# Substitutions in a minibinder against a GCN5 family acetyltransferase

The target was a GCN5 family acetyltransferase from Sphingobacteriaceae.

Target sequence: MTTEIYLRPLALKDAEVSYRWRNDPEVWLYTKFMLKQPITAEIEKQWLLNKLDLTNEKRFAICVKNTNEYIGNIQLLDIANETAEFHLFIGEKKYWGKGIGYHASLMLLKYAFYNLNLKNVFLEVHAENLAAYSIYKKVGFQPVSQQSDFIKMVINASVLATIH

Starting binder: MDVLDGFDLDDLTPEERYELRRLLREHAFAYIREARARGEPPTIEDAFFNSGGRKLTEEQKKRKIKLMLYFIYSMQ

Folding the sequences together gives this model.
Amino acid sequence: MTTEIYLRPLALKDAEVSYRWRNDPEVWLYTKFMLKQPITAEIEKQWLLNKLDLTNEKRFAICVKNTNEYIGNIQLLDIANETAEFHLFIGEKKYWGKGIGYHASLMLLKYAFYNLNLKNVFLEVHAENLAAYSIYKKVGFQPVSQQSDFIKMVINASVLATIH
Amino acid sequence: MDVLDGFDLDDLTPEERYELRRLLREHAFAYIREARARGEPPTIEDAFFNSGGRKLTEEQKKRKIKLMLYFIYSMQ
């Protein structure tokens, strides 16, 4: 059985958890970068403070339903011209490979297409991140281009309605 | 990234911000390839603060920190 999740608006206090994910070497596995100085909770808080009031973004916390544990972020950025960029990150590794990314993606895309009336949503995924790519394909994203190590994928509103 | 030092992120259009993210990625990946070829650690900080020995003004440091954080938070 899949772990049940819900989405809620991201809050400034969430920085006290999410900064740890930025410091995890496995976050950087596909990109091969190293982070010399850790991201602190204060740095994460200042970043979020600059973002949470923006009207062209919708940022959500992914939470486990029965424990309310905050485990990842999902968001729409640069909302303009009926289009937005999609970002998904499950920071708690024990929740990887449990279908959470798939279900969170569907929840956000339904919000994007039905509540925000967007027409298209796109993302970029590292070409070596086959698990994420597979999830996005199952959701209905299709690859449209690749530059260097990243694949751009797009889904439109009619595809979501047809598949789901 | 000297070409990007004069940009104000708040003034960019969505298309310009997408292009900035792409350029930052290309810059950082070029740096990591060069650092690895030299046998050096490919740190994010060095990708953004390598000025070739020139002293950075406080304003330049603020911009590079802003761009570095923007890159970190745009990589998923």

All structures, and all verdicts on whether a change helped, hurt or left binding alone, came from computation rather than measurement.

## Around the target's K32–Q37 loop

The first variant was F29→Y/E45→Y/Y73→R. Binder F29 lay against target T31, F33 and F150, E45 hydrogen-bonded to the target backbone at K36 and Q37, and Y73 contacted target R22, E44 and W47. The calculation strongly disfavored the combination. No reliable bound structure emerged, so the damage could not be traced to one position.

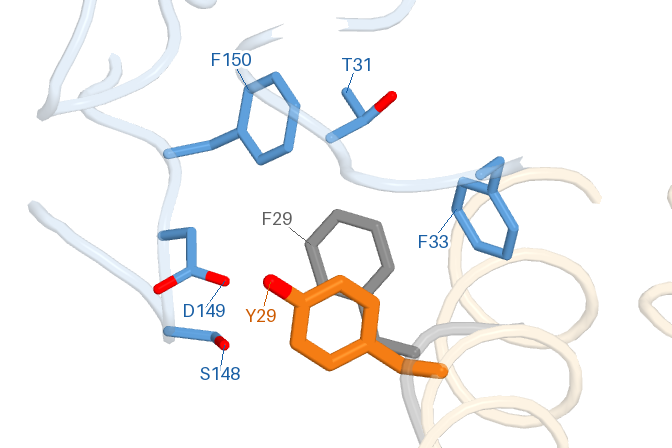
F29→Y overlaid on the earlier pose near target T31, F33 and F150, with the old side chain gray, the new one orange and target residues blue. These views use one predicted model apiece and draw its polar contacts as dashes; only those that persist from model to model count as bonds in the text.

P14→A/R36→I/M75→F replaced a proline touching target D78, an arginine hydrogen-bonded to the backbone of target K32, and a methionine against target W28 and F150. Predicted binding fell sharply, and the binder's placement was too uncertain to show why.

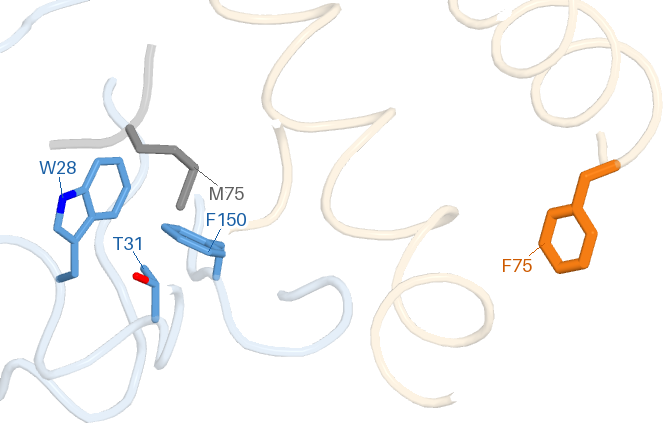
M75→F overlaid on the earlier pose near target W28, T31 and F150.

R36→Y changed only the arginine at target K32. This alone was predicted to diminish binding greatly, leaving no dependable pose. A rigid ring probably could not reproduce arginine's flexible reach to the loop.

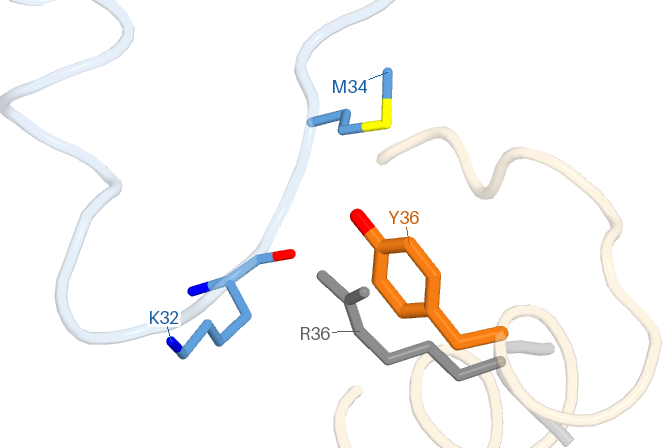
R36→Y overlaid on the earlier pose near target K32 and M34.

In E15→D/E45→I/D46→F, the original E15 grazed target N81, E45 held the target loop's backbone, and D46 formed a salt bridge with target K36. The variant was heavily disfavored, so the start remained the current lead. No trustworthy complex resulted, but hydrophobic side chains would be expected to forfeit those polar loop contacts.

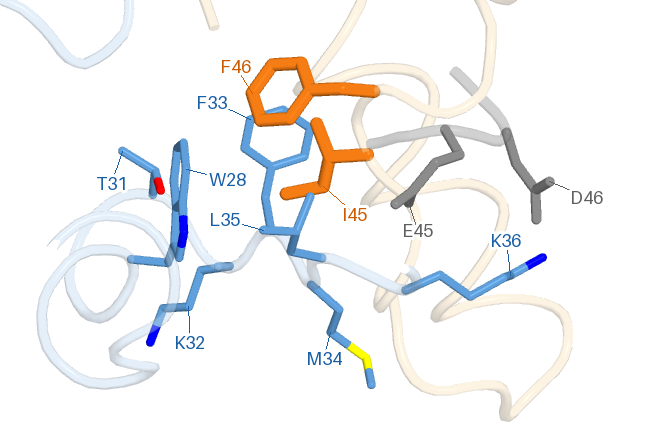
E45→I/D46→F overlaid on the earlier pose near target M34, L35 and K36.

## The pocket at target W28 and the patch at F33 and F150

Q76→I altered the binder's last residue, which only brushed target Q75, H87, L88 and F89. It was predicted to boost binding and became the current lead. Isoleucine settled against target R22, V27, W28 and F89, with a backbone hydrogen bond to that arginine. Elsewhere, binder R33 gained a salt bridge to target D149, and binder S74 a backbone hydrogen bond to target H87. Filling a largely hydrophobic pocket was the likely benefit.

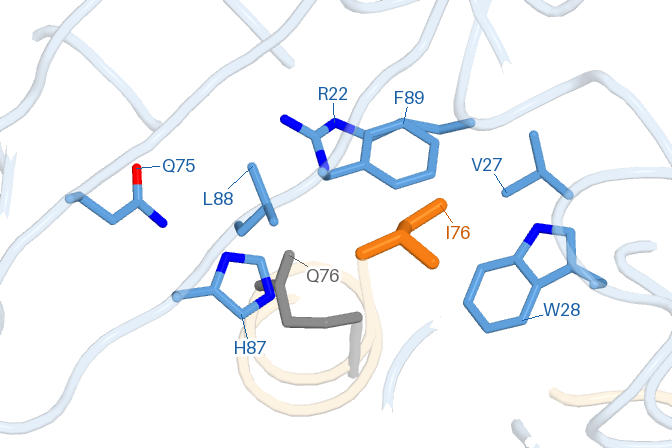
Q76→I among target R22, V27, W28 and F89.

E45→A/M75→F/I76→V changed that pocket residue, the methionine on target W28 and F150, and the glutamate holding the target loop. The calculation ranked it far below the current lead. A45 lost the loop hydrogen bonds, while F75 and V76 still reached target W28. The missing bonds were a plausible cause, though the bulkier F75 could also have contributed.

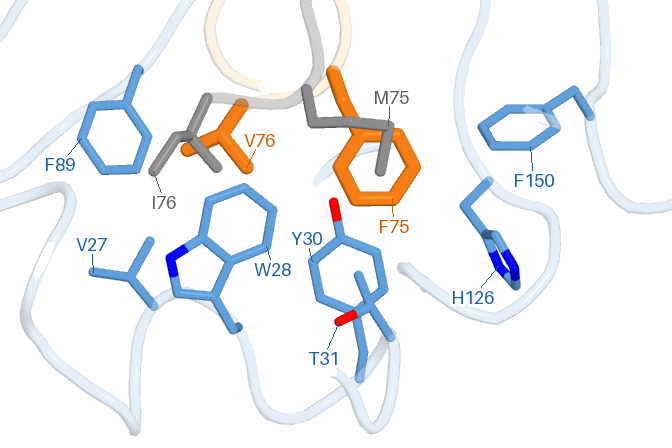
M75→F/I76→V near target V27, W28, F89 and F150.

Before R25→F/F29→Q/I44→L, binder R25 paired with target E124, F29 sat among target T31, F33, H126 and F150, and I44 touched target W28, F33 and L35. Modelled binding dropped steeply. The E124 salt bridge disappeared, Q29 exchanged its packing for a hydrogen bond to the target T31 backbone, and L44 missed target W28. Poorer coverage of the aromatic patch probably mattered.

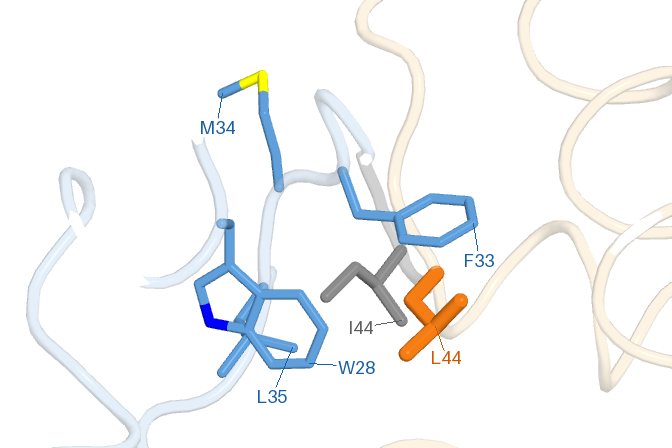
I44→L beside target W28, F33, M34 and L35.

P14→A/R25→V/I32→Q involved the proline on target D78, the arginine on target E124 and F150, and an isoleucine on target K32 and F33. The calculation favored it, and all three substitutions were carried forward. A14 and V25 still touched D78 and F150, respectively, while Q32 kept its packing and added a hydrogen bond to the target T31 backbone. Binder E26 and M75 gained hydrogen bonds to target Q147 and Y30. Together these may have outweighed the salt bridges lost from binder R25 to target E124 and binder R21 to target D78.

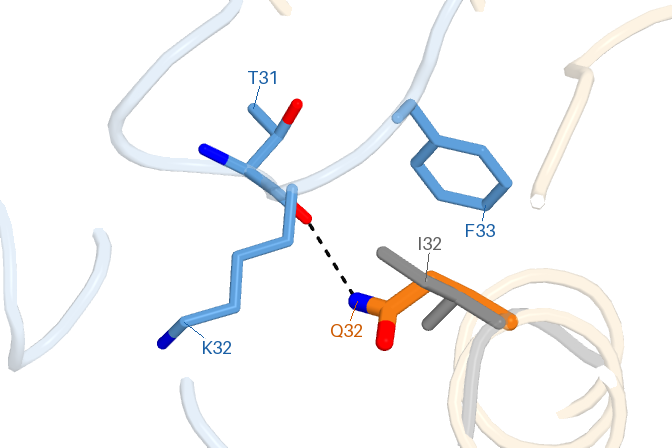
I32→Q beside target T31, K32 and F33.

## The target loop, its neighboring helix and the acidic patch

Q32→M/E45→Q/Y70→D replaced two residues bonded to the target backbone and a tyrosine resting on target W47. It was predicted to diminish binding severely. M32 lost the bond to target T31, Q45 retained the loop bonds, and D70 traded packing for a hydrogen bond to W47. Those contacts pointed more toward positions 32 and 70 than 45.

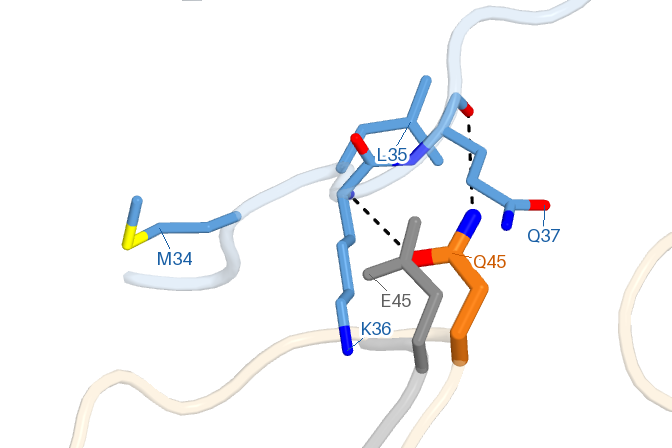
E45→Q beside target L35, K36 and Q37.

In F7→P/V25→R/I65→Y, only the valine had a steady partner, target F150. Predicted binding was essentially unchanged, and the current lead stayed. R25 restored the salt bridge to target E124, suggesting that this pairing offered little net advantage.

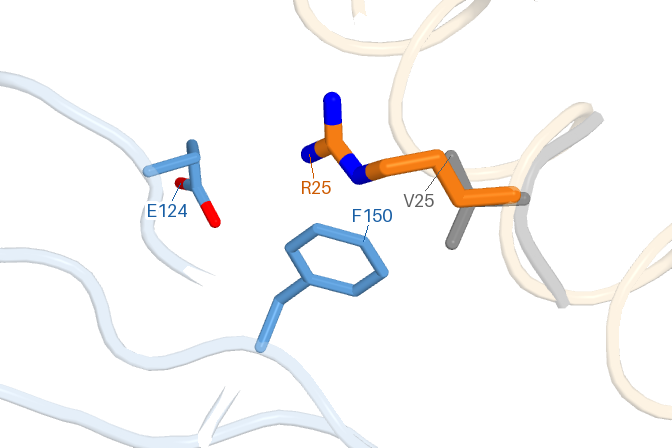
V25→R beside target E124 and F150.

I65→Y then appeared alone, at a position with no lasting target contact. The calculation was indifferent, and the variant was not kept. Tyrosine merely skimmed target I43, presumably burying too little surface to matter.

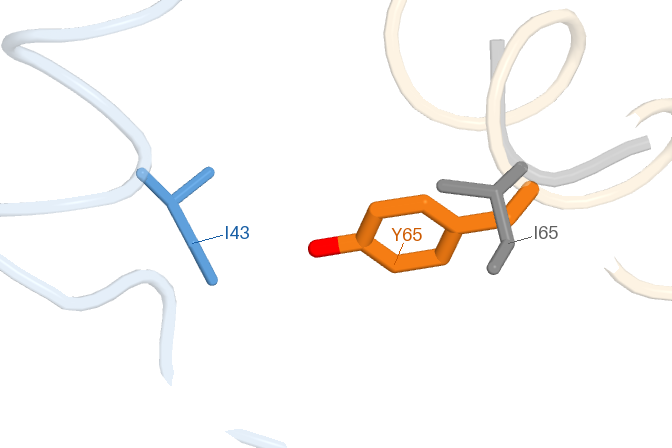
I65→Y near target I43.

R21→G/A28→P/E45→D changed an arginine paired with target E85, an alanine on target F33, and the loop-binding glutamate. It was strongly disfavored and had no credible pose. Glycine and proline probably destabilized the binder's first helix, and aspartate may have been too short for the loop.

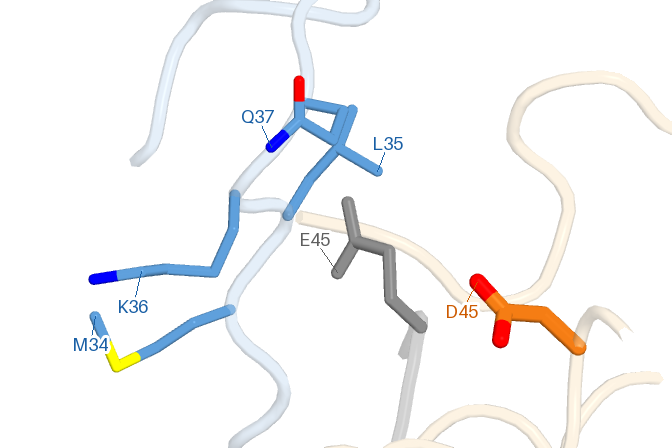
E45→D overlaid on the earlier pose near target L35, K36 and Q37.

Next came Q32→M/P42→F/L69→R. Binder Q32 bonded to target T31, P42 paired backbone to backbone with target M34, and L69 lay on target I43 and W47. Predicted binding declined. The T31 and M34 hydrogen bonds vanished, F42 moved onto target K32 and F33, and R69 kept only I43. Any of these changes could have contributed.

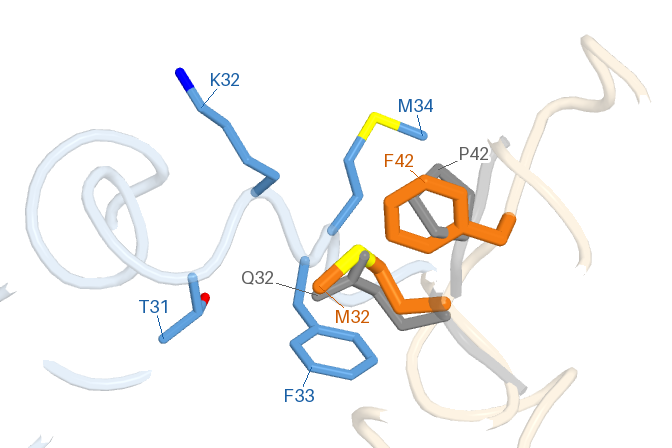
Q32→M/P42→F near target T31, K32, F33 and M34.

A28→L/R33→Y/R36→Q altered residues facing target F33, D149 and K32, respectively. The calculation weighed heavily against it and produced no reliable complex. Crowding at position 28 or loss of either arginine could have been responsible.

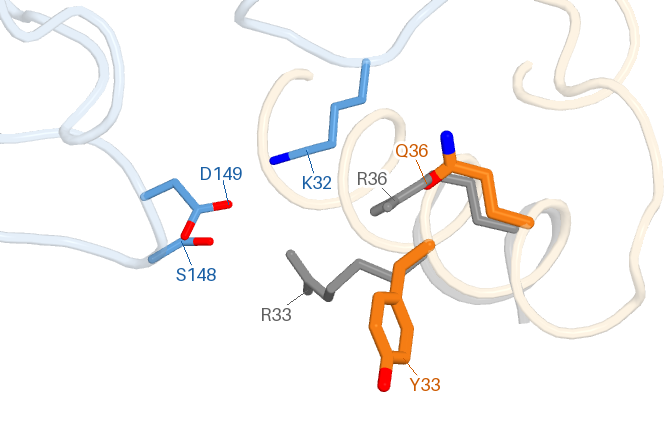
R33→Y/R36→Q overlaid on the earlier pose near target K32, S148 and D149.

A14→N/R17→G/I44→L replaced an alanine touching target D78, an arginine salt-bridged to it, and the isoleucine on target W28, F33 and L35. A large loss of binding was predicted. N14 shifted to target N56, G17 had no stable contact, and L44 kept its partners. Losing the salt bridge while putting glycine in a helix seemed the likeliest explanation.

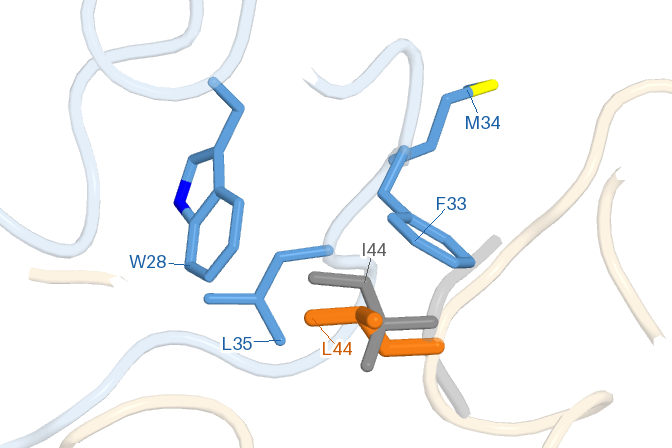
I44→L among target W28, F33, M34 and L35.

## The binder's C-terminus and the interface rim

I76→V shortened the side chain lying against target R22, W28 and F89. Computed binding held about level, and isoleucine stayed. Valine kept those partners and also touched target V27, so the pocket appeared to accept either residue. This suggested that the earlier loss with E45→A/M75→F/I76→V lay with its other substitutions.

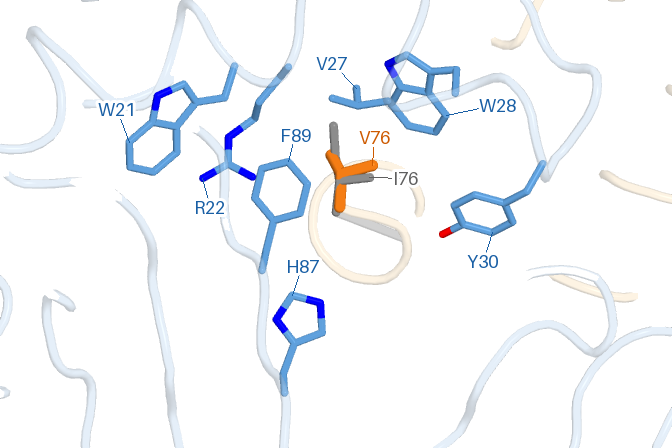
I76→V among target R22, V27, W28 and F89.

F7→P/L20→Y/I65→Y changed three residues without steady target contacts. It was predicted to boost binding and became the current lead. The contacts did not explain why, since P7 and Y20 had no stable partners and Y65 only grazed target I43. L20→Y was absent from the earlier neutral variants, but it was never tested alone.

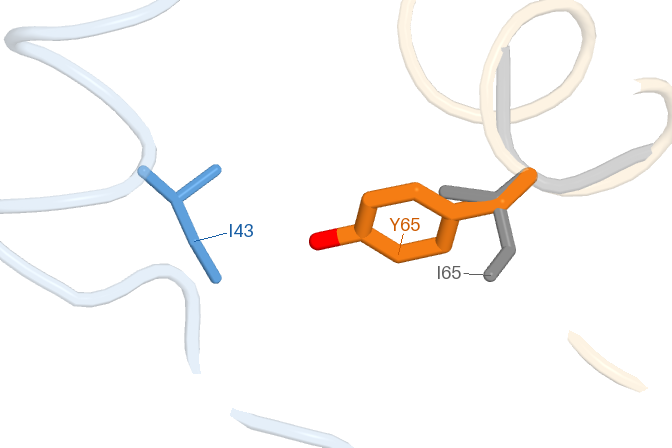
I65→Y beside target I43.

Q32→I/Y70→D/I76→Q replaced the glutamine bonded to target T31, the tyrosine on target W47, and the pocket isoleucine. It was strongly disfavored by the calculation. I32 kept its packing without the hydrogen bond, D70 lost steady contact, and Q76 occupied the pocket while bonding to target R22. The lost contacts and a polar amide in hydrophobic surroundings were all plausible costs.

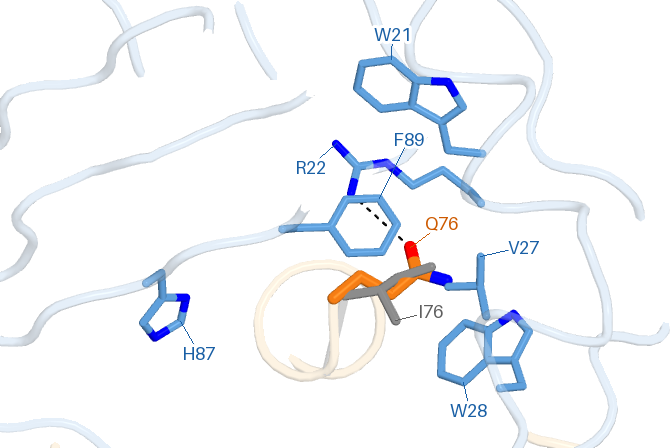
I76→Q among target R22, V27, W28 and F89.

## The interface as a whole

The best design carried F7→P/P14→A/L20→Y/R25→V/I32→Q/I65→Y/Q76→I. It was predicted to bind far better than the start, with a confidently modelled interface.

Final binder: MDVLDGPDLDDLTAEERYEYRRLLVEHAFAYQREARARGEPPTIEDAFFNSGGRKLTEEQKKRKYKLMLYFIYSMI

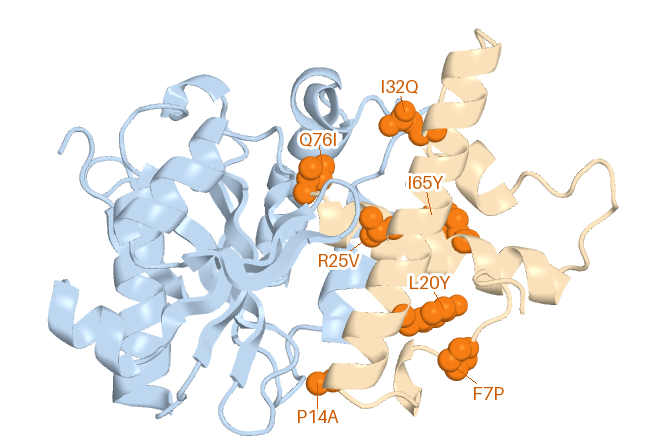
The final complex, with the target pale blue, the binder pale orange and side chains that differ from the start shown as orange spheres.

The predictions favored hydrophobic coverage of the target's aromatic residues. The clearest case was isoleucine or valine at binder position 76, against target W28 and F89. The best design also kept binder F29, I44 and M75 over target W28, F33 and F150, and binder L69, Y70 and Y73 on target W47.

Around this core, they favored polar contacts to the target backbone, from binder Q32 to T31, the main chain of P42 and I44 to M34, and E45 to K36 and Q37. Binder R17 and R21 matched target D78 and E85, and binder R36 was best left in place beside target K32. The salt bridge from position 25 appeared dispensable.

The calculations argued against tyrosine at 36 and against variants that replaced E45, put aspartate at 70, or introduced glycine or proline within the first helix. Apart from R36→Y, those warnings came from combined substitutions, so they were less certain for any single position.